# A helical minibinder against a DUF4911 domain-containing protein

A phenylalanine stands on one helix of the target, a DUF4911 domain-containing protein from Geobacteraceae, offering a binder its broad nonpolar ring. Tyrosines and an isoleucine extend the site, and glutamates border it. The effects described here, structures and outcomes alike, come from computational prediction and may not carry over to real binding.

Target sequence: MKARFFKVERSQHAYLTFITESYEGLCTVSTVDNKNGIIRVIAPKGREDELEGLIHALQEEIGMEEIIDYE

Starting binder, 90 residues: GSEEEKSESKAEFKNAVEQLLKELEKLEKAIKAGDEKAKEEVTKKVLEYHRKAVRAYSKIKKEGSADKESERIYKRVRKKARDVFEKLAQ

Co-folded model of the target and the binder:
């Protein structure tokens, strides 16, 4: 299971949590670096296409910037 | 039955989105009023109806019956939710 990291403005974190919680069992979102607005997304195998669609929509809505090789 | 199932899925989606929008409006009012108990209670309902909308929209997409109207309705409510949750976080 590969963790993905994103920079998201702190003002958008409540919305992000609300959205991702509505997709039951799709992913887990947690804050890694609150000061810099870094969040981590972890997802089980089997729903990768659905996760990519959700991430794409969120990137359009709130400007979620993926950070490659964060860890 | 297939046409009837597609019509039912769209009606289910529209109903869930309508209820979600109503709860988002209540949440916005609770934020403005500073009513912390209402904020917590309504947020739970907002999540409940959004989960229903997500399930219904998934059915519409699987049935191949997603259309521009359904997409526009969903995008509109997502924009409203974003605005309300930004205010909630302040």
């Amino acid at each position: 299971m590969k963790a993905r990291f994103f920079k998201v403005e702190r003002s958008q974190h409540a919305y992000l949590t609300f959205i991702t919680e509505s997709y039951e069992g799709l992913c887990t979102v947690s804050t890694v670096d609150n000061k810099n607005g870094i969040i981590r997304v972890i997802a089980p195998k089997g729903r990768e296409d659905e996760l990519e669609g959700l991430i794409h929509a969120l990137q359009e809505e709130i400007g979620m910037e993926e950070i490659i090789d964060y860890e | 039955g297939s046409e009837e199932e597609k019509s039912e899925s769209k009606a289910e989606f529209k109903n869930a989105v309508e209820q979600l929008l109503k709860e988002l409006e209540k949440l916005e009012k609770a934020i403005k009023a500073g009513d912390e108990k209402a904020k917590e209670e309504v947020t739970k309902k907002v999540l409940e109806y959004h989960r229903k909308a997500v399930r219904a929209y998934s059915k519409i997409k699987k049935e191949g019956s997603a259309d521009k109207e359904s997409e526009r309705i969903y995008k509109r409510v997502r924009k409203k939710a974003r605005d309300v949750f930004e205010k909630l976080a302040q």

On the binder's second helix, V46 and H50 meet target F18, while R51 and R55 reach target E24. On its third helix, A81, R82 and F85 surround target Y15, and R78 forms a salt bridge with target E61. Every substitution is made in the binder, and each design is built on and compared with the baseline, the best design so far.

## R55→K/A81→V

With R55→K/A81→V, the design is far inferior by the score. In the baseline, R55 on helix 2 forms a salt bridge with target E24, and A81 on helix 3 rests against target Y15. The variant cannot be placed reliably on the target. Lysine keeps the charge with less reach, and valine adds branched bulk, so either could be responsible.

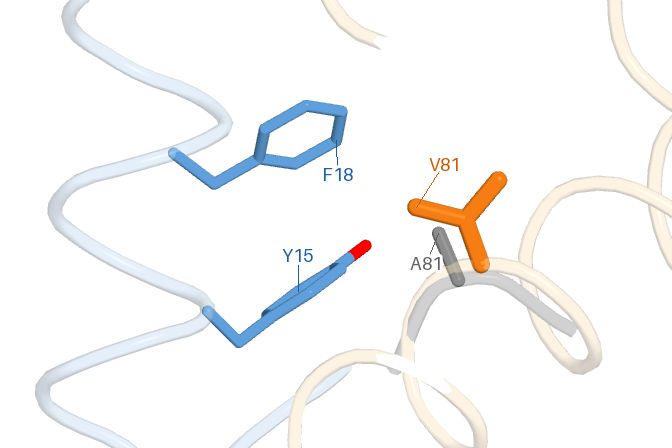
A81→V near target Y15 and F18, with the old side chain gray, the new one orange and target residues blue. In every panel, a dashed line is a polar contact in that particular model; the discussion ignores those that don't recur across predictions.

## R51→K/S58→L

The modelled interaction gets stronger with R51→K/S58→L, both on helix 2. Lysine keeps the arginine's contacts with target S22 and E24 but loses its hydrogen bond to the backbone of target E21. Leucine reaches target Y23 and E50, where serine had no steady partner, and binder V54 gains target S22. The wider contact may explain the gain, though neither substitution is isolated. This design becomes the baseline.

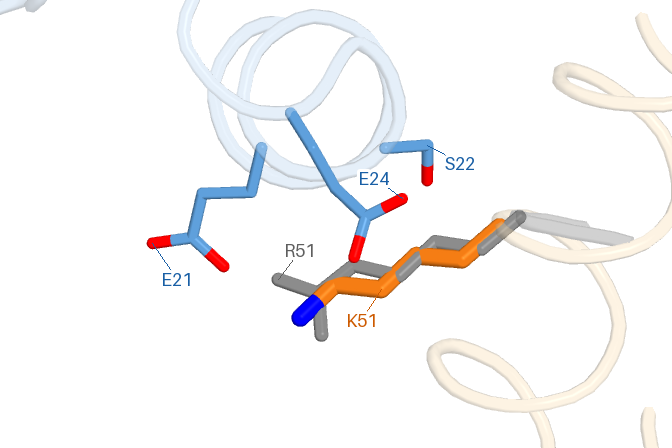
R51→K beside target E21, S22 and E24.

## V54→A/F85→M

V54→A/F85→M leaves the score about level. On helix 2, the smaller alanine keeps target Y23 but gives up S22. On helix 3, methionine touches target A14, Y15 and F18, as phenylalanine did. Binder R82 gains a contact with target Q12 while binder E86 loses its hydrogen bond there. The changes may offset one another, and neither substitution is kept.

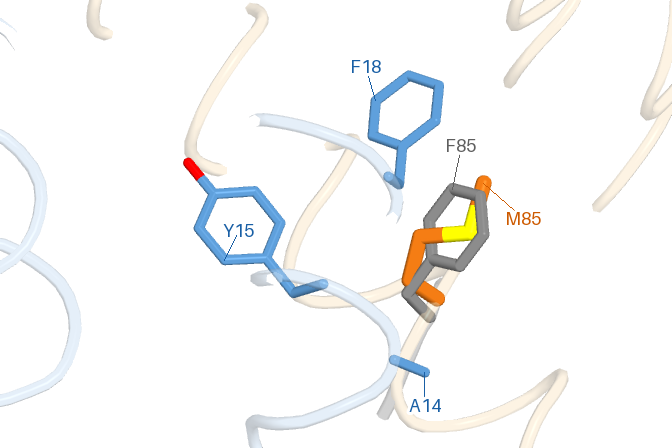
F85→M with target A14, Y15 and F18.

## E36→K/F85→M

The modelled interaction becomes much weaker with E36→K/F85→M. Position 36 on helix 2 has no steady target contact with either charge. M85 holds target Y15 and F18 but misses A14. Binder L47 also separates from target E21 and S22, and binder A81 from target Y15. Losses on both helices suggest a looser fit, without showing which substitution causes it.

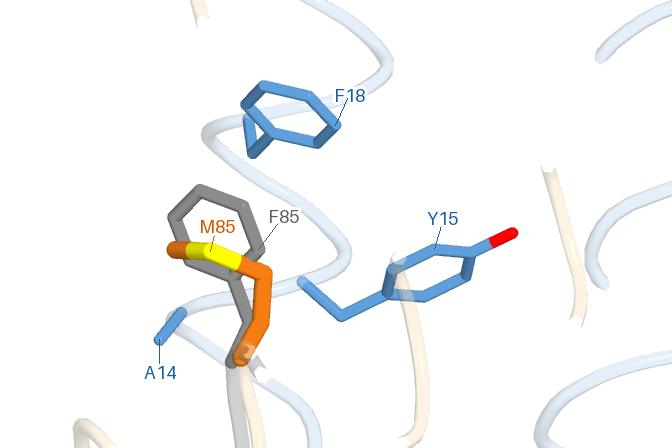
F85→M and the neighboring target residues A14, Y15 and F18.

## F85→M

On its own, F85→M is inferior by the score. Methionine still meets target A14, Y15 and F18, while binder R82 gains target Q12 and binder L47 loses target S22. A flexible chain may cover this aromatic patch less well than a flat ring in the present setting, although the contacts barely distinguish them. The baseline keeps F85.

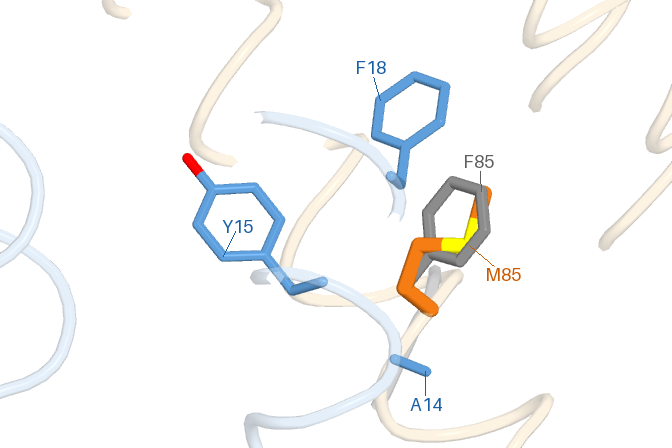
The single substitution F85→M at target A14, Y15 and F18.

## E86→I

E86→I makes the design superior by the score. Near the end of helix 3, glutamate both touches target Q12 and hydrogen-bonds to it, whereas isoleucine keeps only the touch. An exposed hydrogen bond competes with water and may be worth little, and removing a negative charge could suit this acidic site. The contacts alone do not explain the gain. I86 joins the baseline.

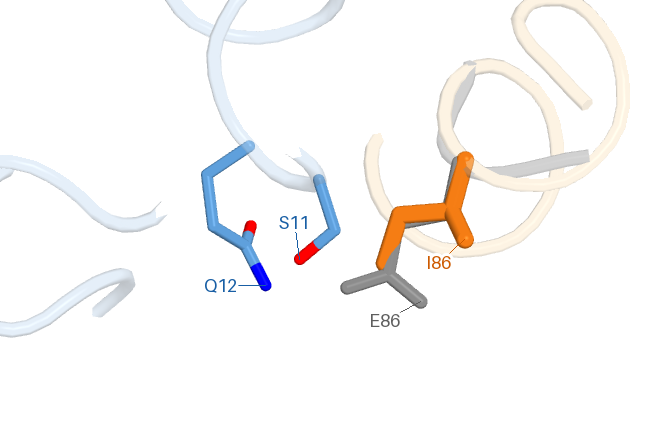
E86→I next to target S11 and Q12.

## K51→M

Under K51→M, the modelled interaction weakens sharply. The lysine on helix 2 lies against target S22 and E24, but methionine meets target Y23 and E50 because the binder adopts a different pose. Since the two side chains are similar in length, the positive charge near target E24 probably helps set the binder's position. K51 stays.

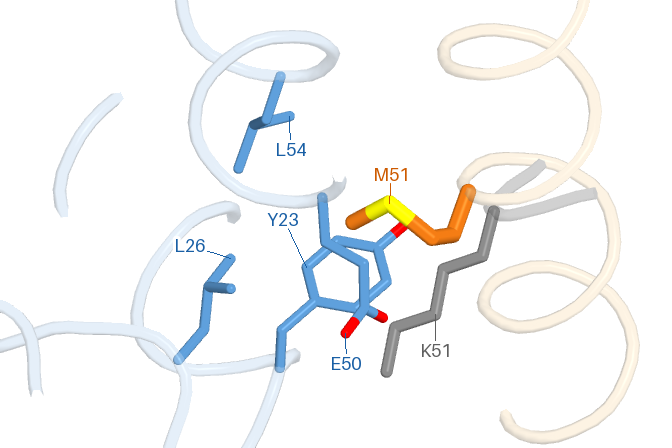
K51→M with target Y23, L26, E50 and L54, the old binder laid onto the new pose.

## V46→A/F85→M

The score hardly moves with V46→A/F85→M. Alanine on helix 2 still reaches target F18, as valine did, and M85 keeps target A14, Y15 and F18. Binder R78 loses its packing contact with target E61. Position 46 appears to tolerate a smaller side chain in this pairing, but the baseline is unchanged.

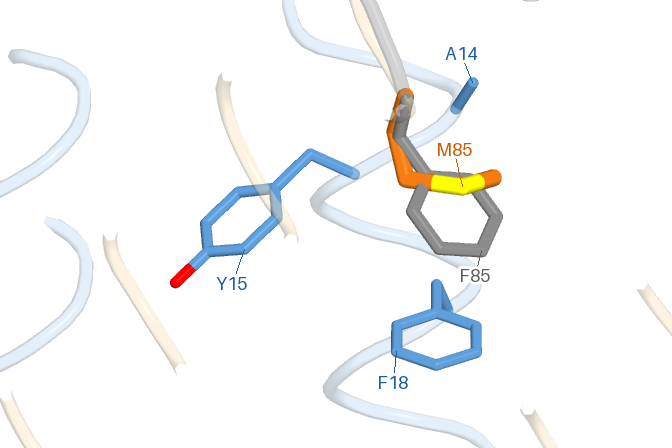
F85→M facing target A14, Y15 and F18.

## T43→Y/F85→M

T43→Y/F85→M gives a modelled interaction of about the same strength. Threonine on helix 2 has no steady partner, whereas the larger tyrosine reaches target F18. M85 retains the phenylalanine's partners, but binder A81 loses target Y15 and binder R82 loses target I62. The new aromatic contact may merely balance these losses, and the pair is set aside.

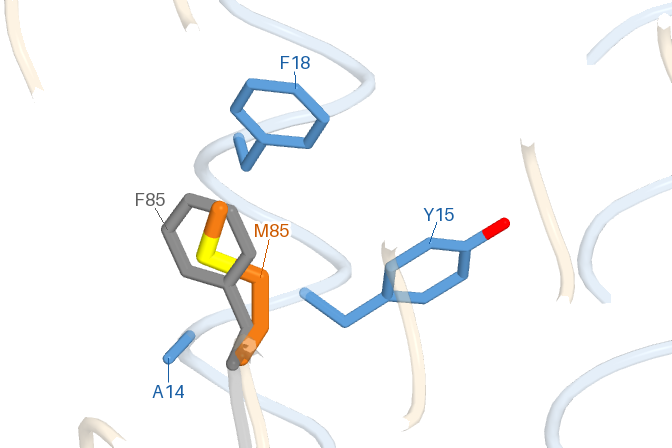
F85→M alongside target A14, Y15 and F18.

## E23→Y

By the score, E23→Y is neither superior nor inferior. This binder position lies on helix 1, and neither glutamate nor tyrosine makes steady contact with the target. The ring has nothing on the target to cover, which fits the neutral result. The binder keeps E23.

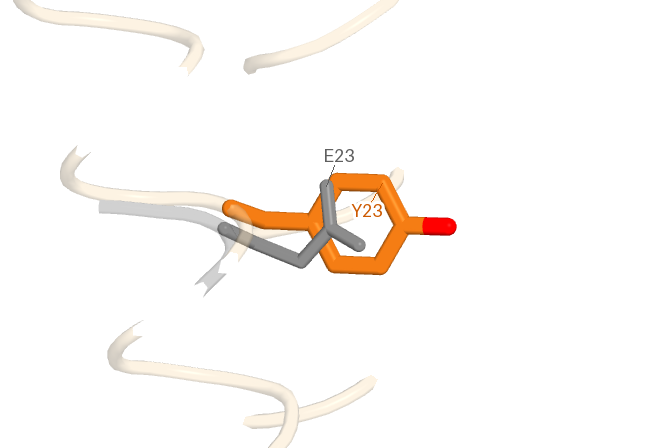
E23→Y, with no target residue close enough to be drawn.

## A81→R/I86→M

A81→R/I86→M, both on helix 3, produces a far inferior score. In the baseline, A81 sits against target Y15 and F18, and I86 touches target Q12. The variant has no trustworthy placement. A long, charged arginine would plausibly crowd the two rings, echoing the earlier design with valine here, but the methionine's share is unknown.

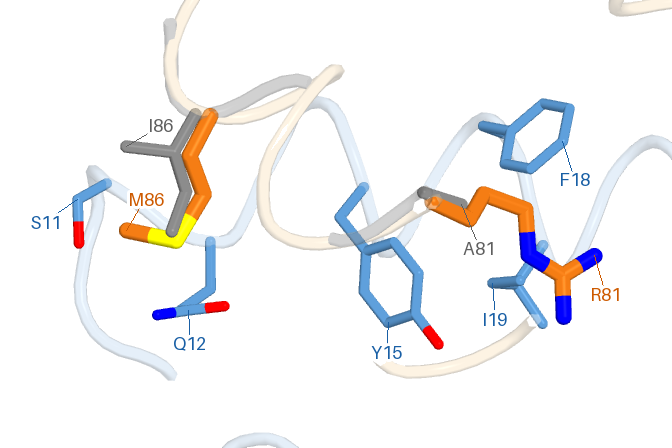
A81→R/I86→M laid onto the earlier design's pose, with target S11, Q12, Y15, F18 and I19.

## L58→H

A much weaker modelled interaction follows from L58→H. Leucine on helix 2 lies against target Y23 and E50, whereas histidine only grazes E50. Binder V54 also loses target S22, and binder R82 loses target I62. The rigid, polar ring may fit this edge of the site poorly and disturb the wider interface. Leucine is retained.

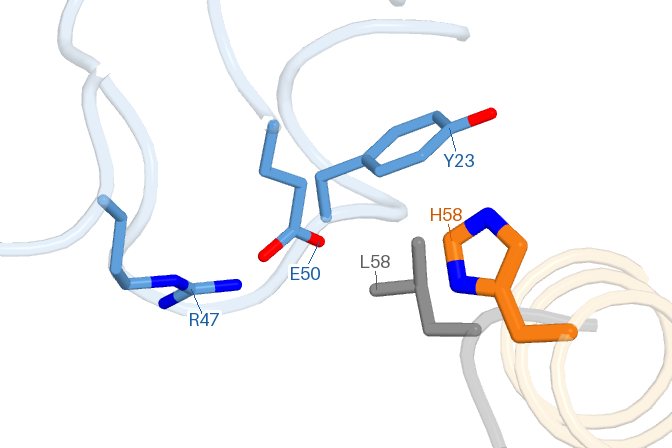
L58→H near target Y23, R47 and E50.

## L47→F/Y57→K

L47→F/Y57→K, both on helix 2, scores about the same as the baseline. Phenylalanine keeps the leucine's contacts with target F18 and E21 but not S22. Position 57 only brushes target Y23, whether tyrosine or lysine. Binder L58 loses target Y23 and binder A81 loses target Y15, so the larger ring brings no evident benefit in this pairing. Neither substitution is carried forward.

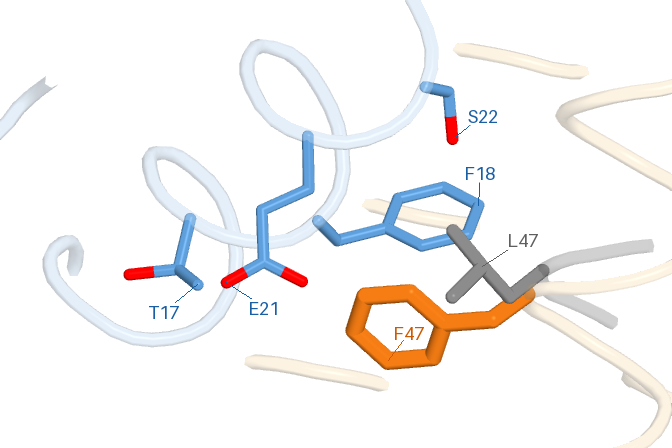
L47→F with target T17, F18, E21 and S22.

## L58→E

With L58→E, the modelled interaction is essentially unchanged. Glutamate gives up the leucine's packing against target Y23 and E50 and brings a like charge close to E50. Binder V54 loses target S22, and binder R78 loses its packing with target E61. These contacts look unfavorable and do not explain the result. Leucine stays, but it is evidently not essential, and histidine's problem may be shape more than polarity.

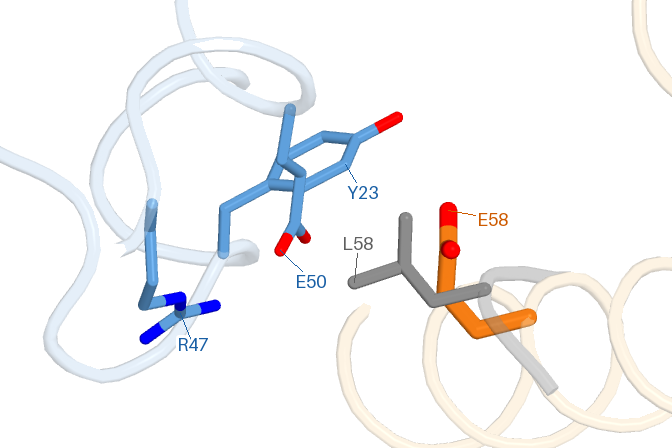
L58→E beside target Y23, R47 and E50.

## R55→F/R78→F

The design carrying R55→F/R78→F is greatly inferior by the score. R55 on helix 2 had paired with target E24. R78 on helix 3 had paired with target E61, hydrogen-bonded to target Y15 and leaned on target I19. Phenylalanine can supply neither salt bridges nor conventional side-chain hydrogen bonds, and no dependable complex is predicted. Losing both charged anchors is a likely cause, though their shares cannot be separated.

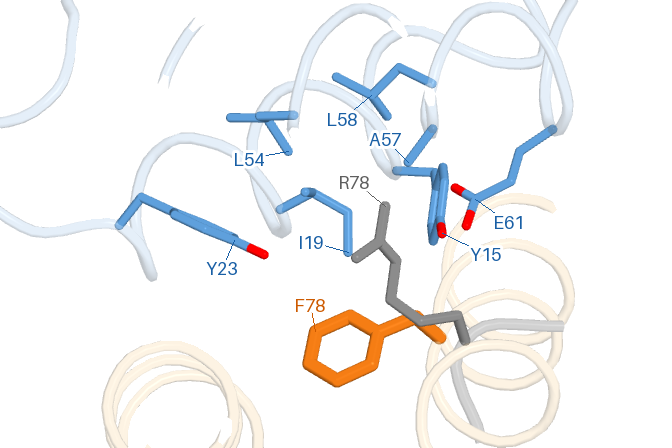
R78→F laid onto the earlier design's pose, among target residues including Y15, I19, Y23 and E61.

## H50→M/F85→M

H50→M/F85→M strengthens the modelled interaction. On helix 2, M50 keeps the histidine's contacts with target F18, I19 and S22, without its hydrogen bond to S22. M85 touches target Y15 and F18 but no longer A14. Binder R78 and R82 gain hydrogen bonds to target Y23 and Q12, respectively, while binder L47, A81 and R82 lose packing with target S22, Y15 and I62.

A pliable, nonpolar side chain may suit target F18 and I19 better than histidine does. F85→M alone was inferior on an earlier baseline, which points toward M50, but H50→M is not tested alone and the two may act together. Both enter the baseline.

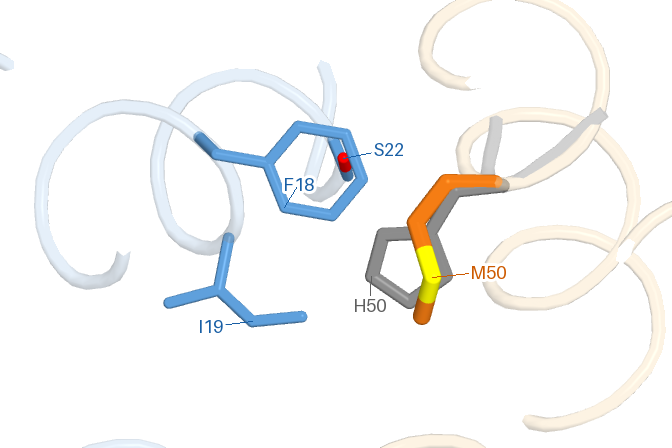
H50→M against target F18, I19 and S22.

## R55→P

After R55→P, the score is far inferior. The salt bridge to target E24 disappears, and proline makes only glancing contact with target S22. Binder Y74 and R82 lose hydrogen bonds to target Y23 and Q12, although R82 gains packing with target E61. Proline also lacks the backbone hydrogen that a helix needs, so distortion of helix 2 may add to the cost of the lost charge. R55 remains.

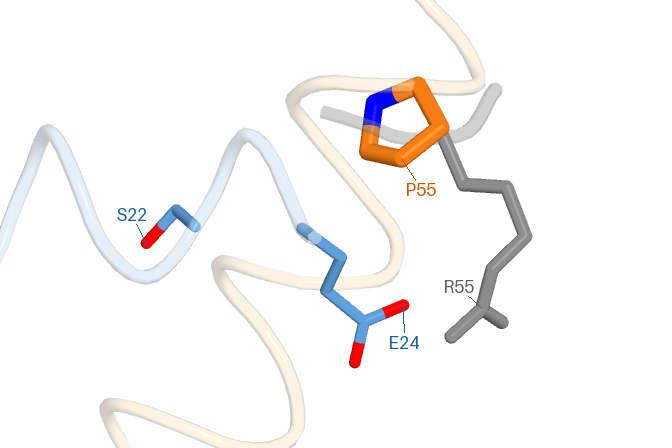
R55→P near target S22 and E24.

## K51→N/R55→I

K51→N/R55→I weakens the modelled interaction severely. In the baseline, K51 touches target S22 and E24, and R55 forms the salt bridge to E24. Both replacements on helix 2 are shorter and neutral, and the variant's position on the target is uncertain. This fits a need for positive charge near target E24, without singling out either substitution.

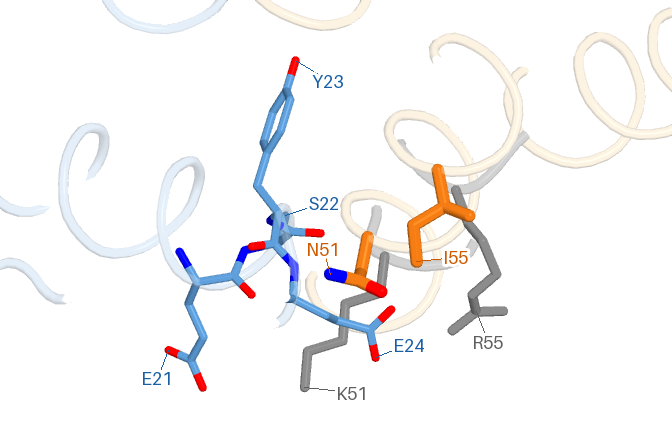
K51→N/R55→I laid onto the earlier design's pose, with target E21, S22, Y23 and E24.

## A81→P

A81→P is inferior by a wide margin in the score. Alanine now only skims target Y15 and F18, yet with proline no reliable binding arrangement emerges. So light a contact is unlikely to account for the loss, and disruption of helix 3 is the more plausible reason. The baseline keeps A81.

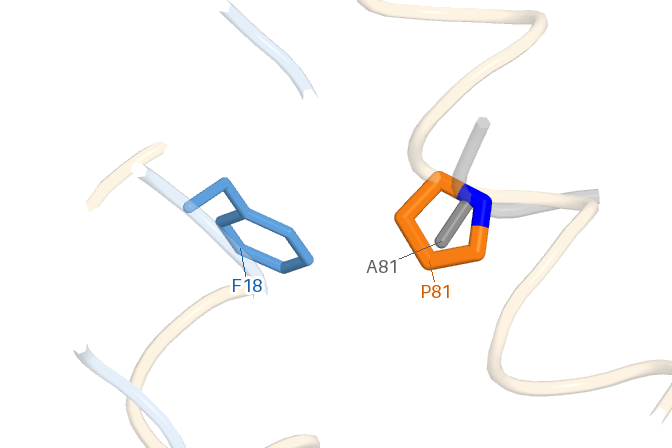
A81→P laid onto the earlier design's pose, beside target F18.

## The resulting design

The best design overall carries H50→M/R51→K/S58→L/F85→M/E86→I. It is far superior to the start by the score, and its interface is predicted with confidence.

Final binder: GSEEEKSESKAEFKNAVEQLLKELEKLEKAIKAGDEKAKEEVTKKVLEYMKKAVRAYLKIKKEGSADKESERIYKRVRKKARDVMIKLAQ

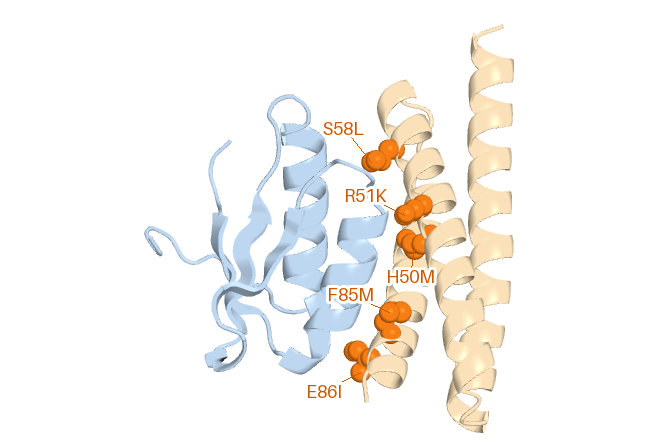
The whole final complex, with the target pale blue, the binder pale orange and the side chains that differ from the start as orange spheres.

## What this target wants from a binder

The predictions favor nonpolar cover for target Y15, F18 and I19, supplied by binder V46, L47, M50 and M85. Methionine at 85 is favored only together with M50. Alanine is preferred at 81, where every design with a larger residue or proline is far inferior.

Around this center, the predictions favor long, positive side chains. Binder K51 and R55 face target E24, and every design that replaces R55 is far inferior, though only proline is tested alone. Binder R78 pairs with target E61 and hydrogen-bonds to target Y15 and Y23. Binder R82 hydrogen-bonds to target Q12 and the backbone of E61. In the final model, binder K75 also pairs with target E60, and binder Y74 hydrogen-bonds to target Y23, though neither position is varied.

At the edges, binder V54 and L58 cover target Y23, with glutamate also tolerated at 58. Isoleucine is favored over glutamate at 86, although it has no steady target contact in the final model. The predictions argue against histidine at 58, proline within either contact helix, and removing the positive charges that face target E24.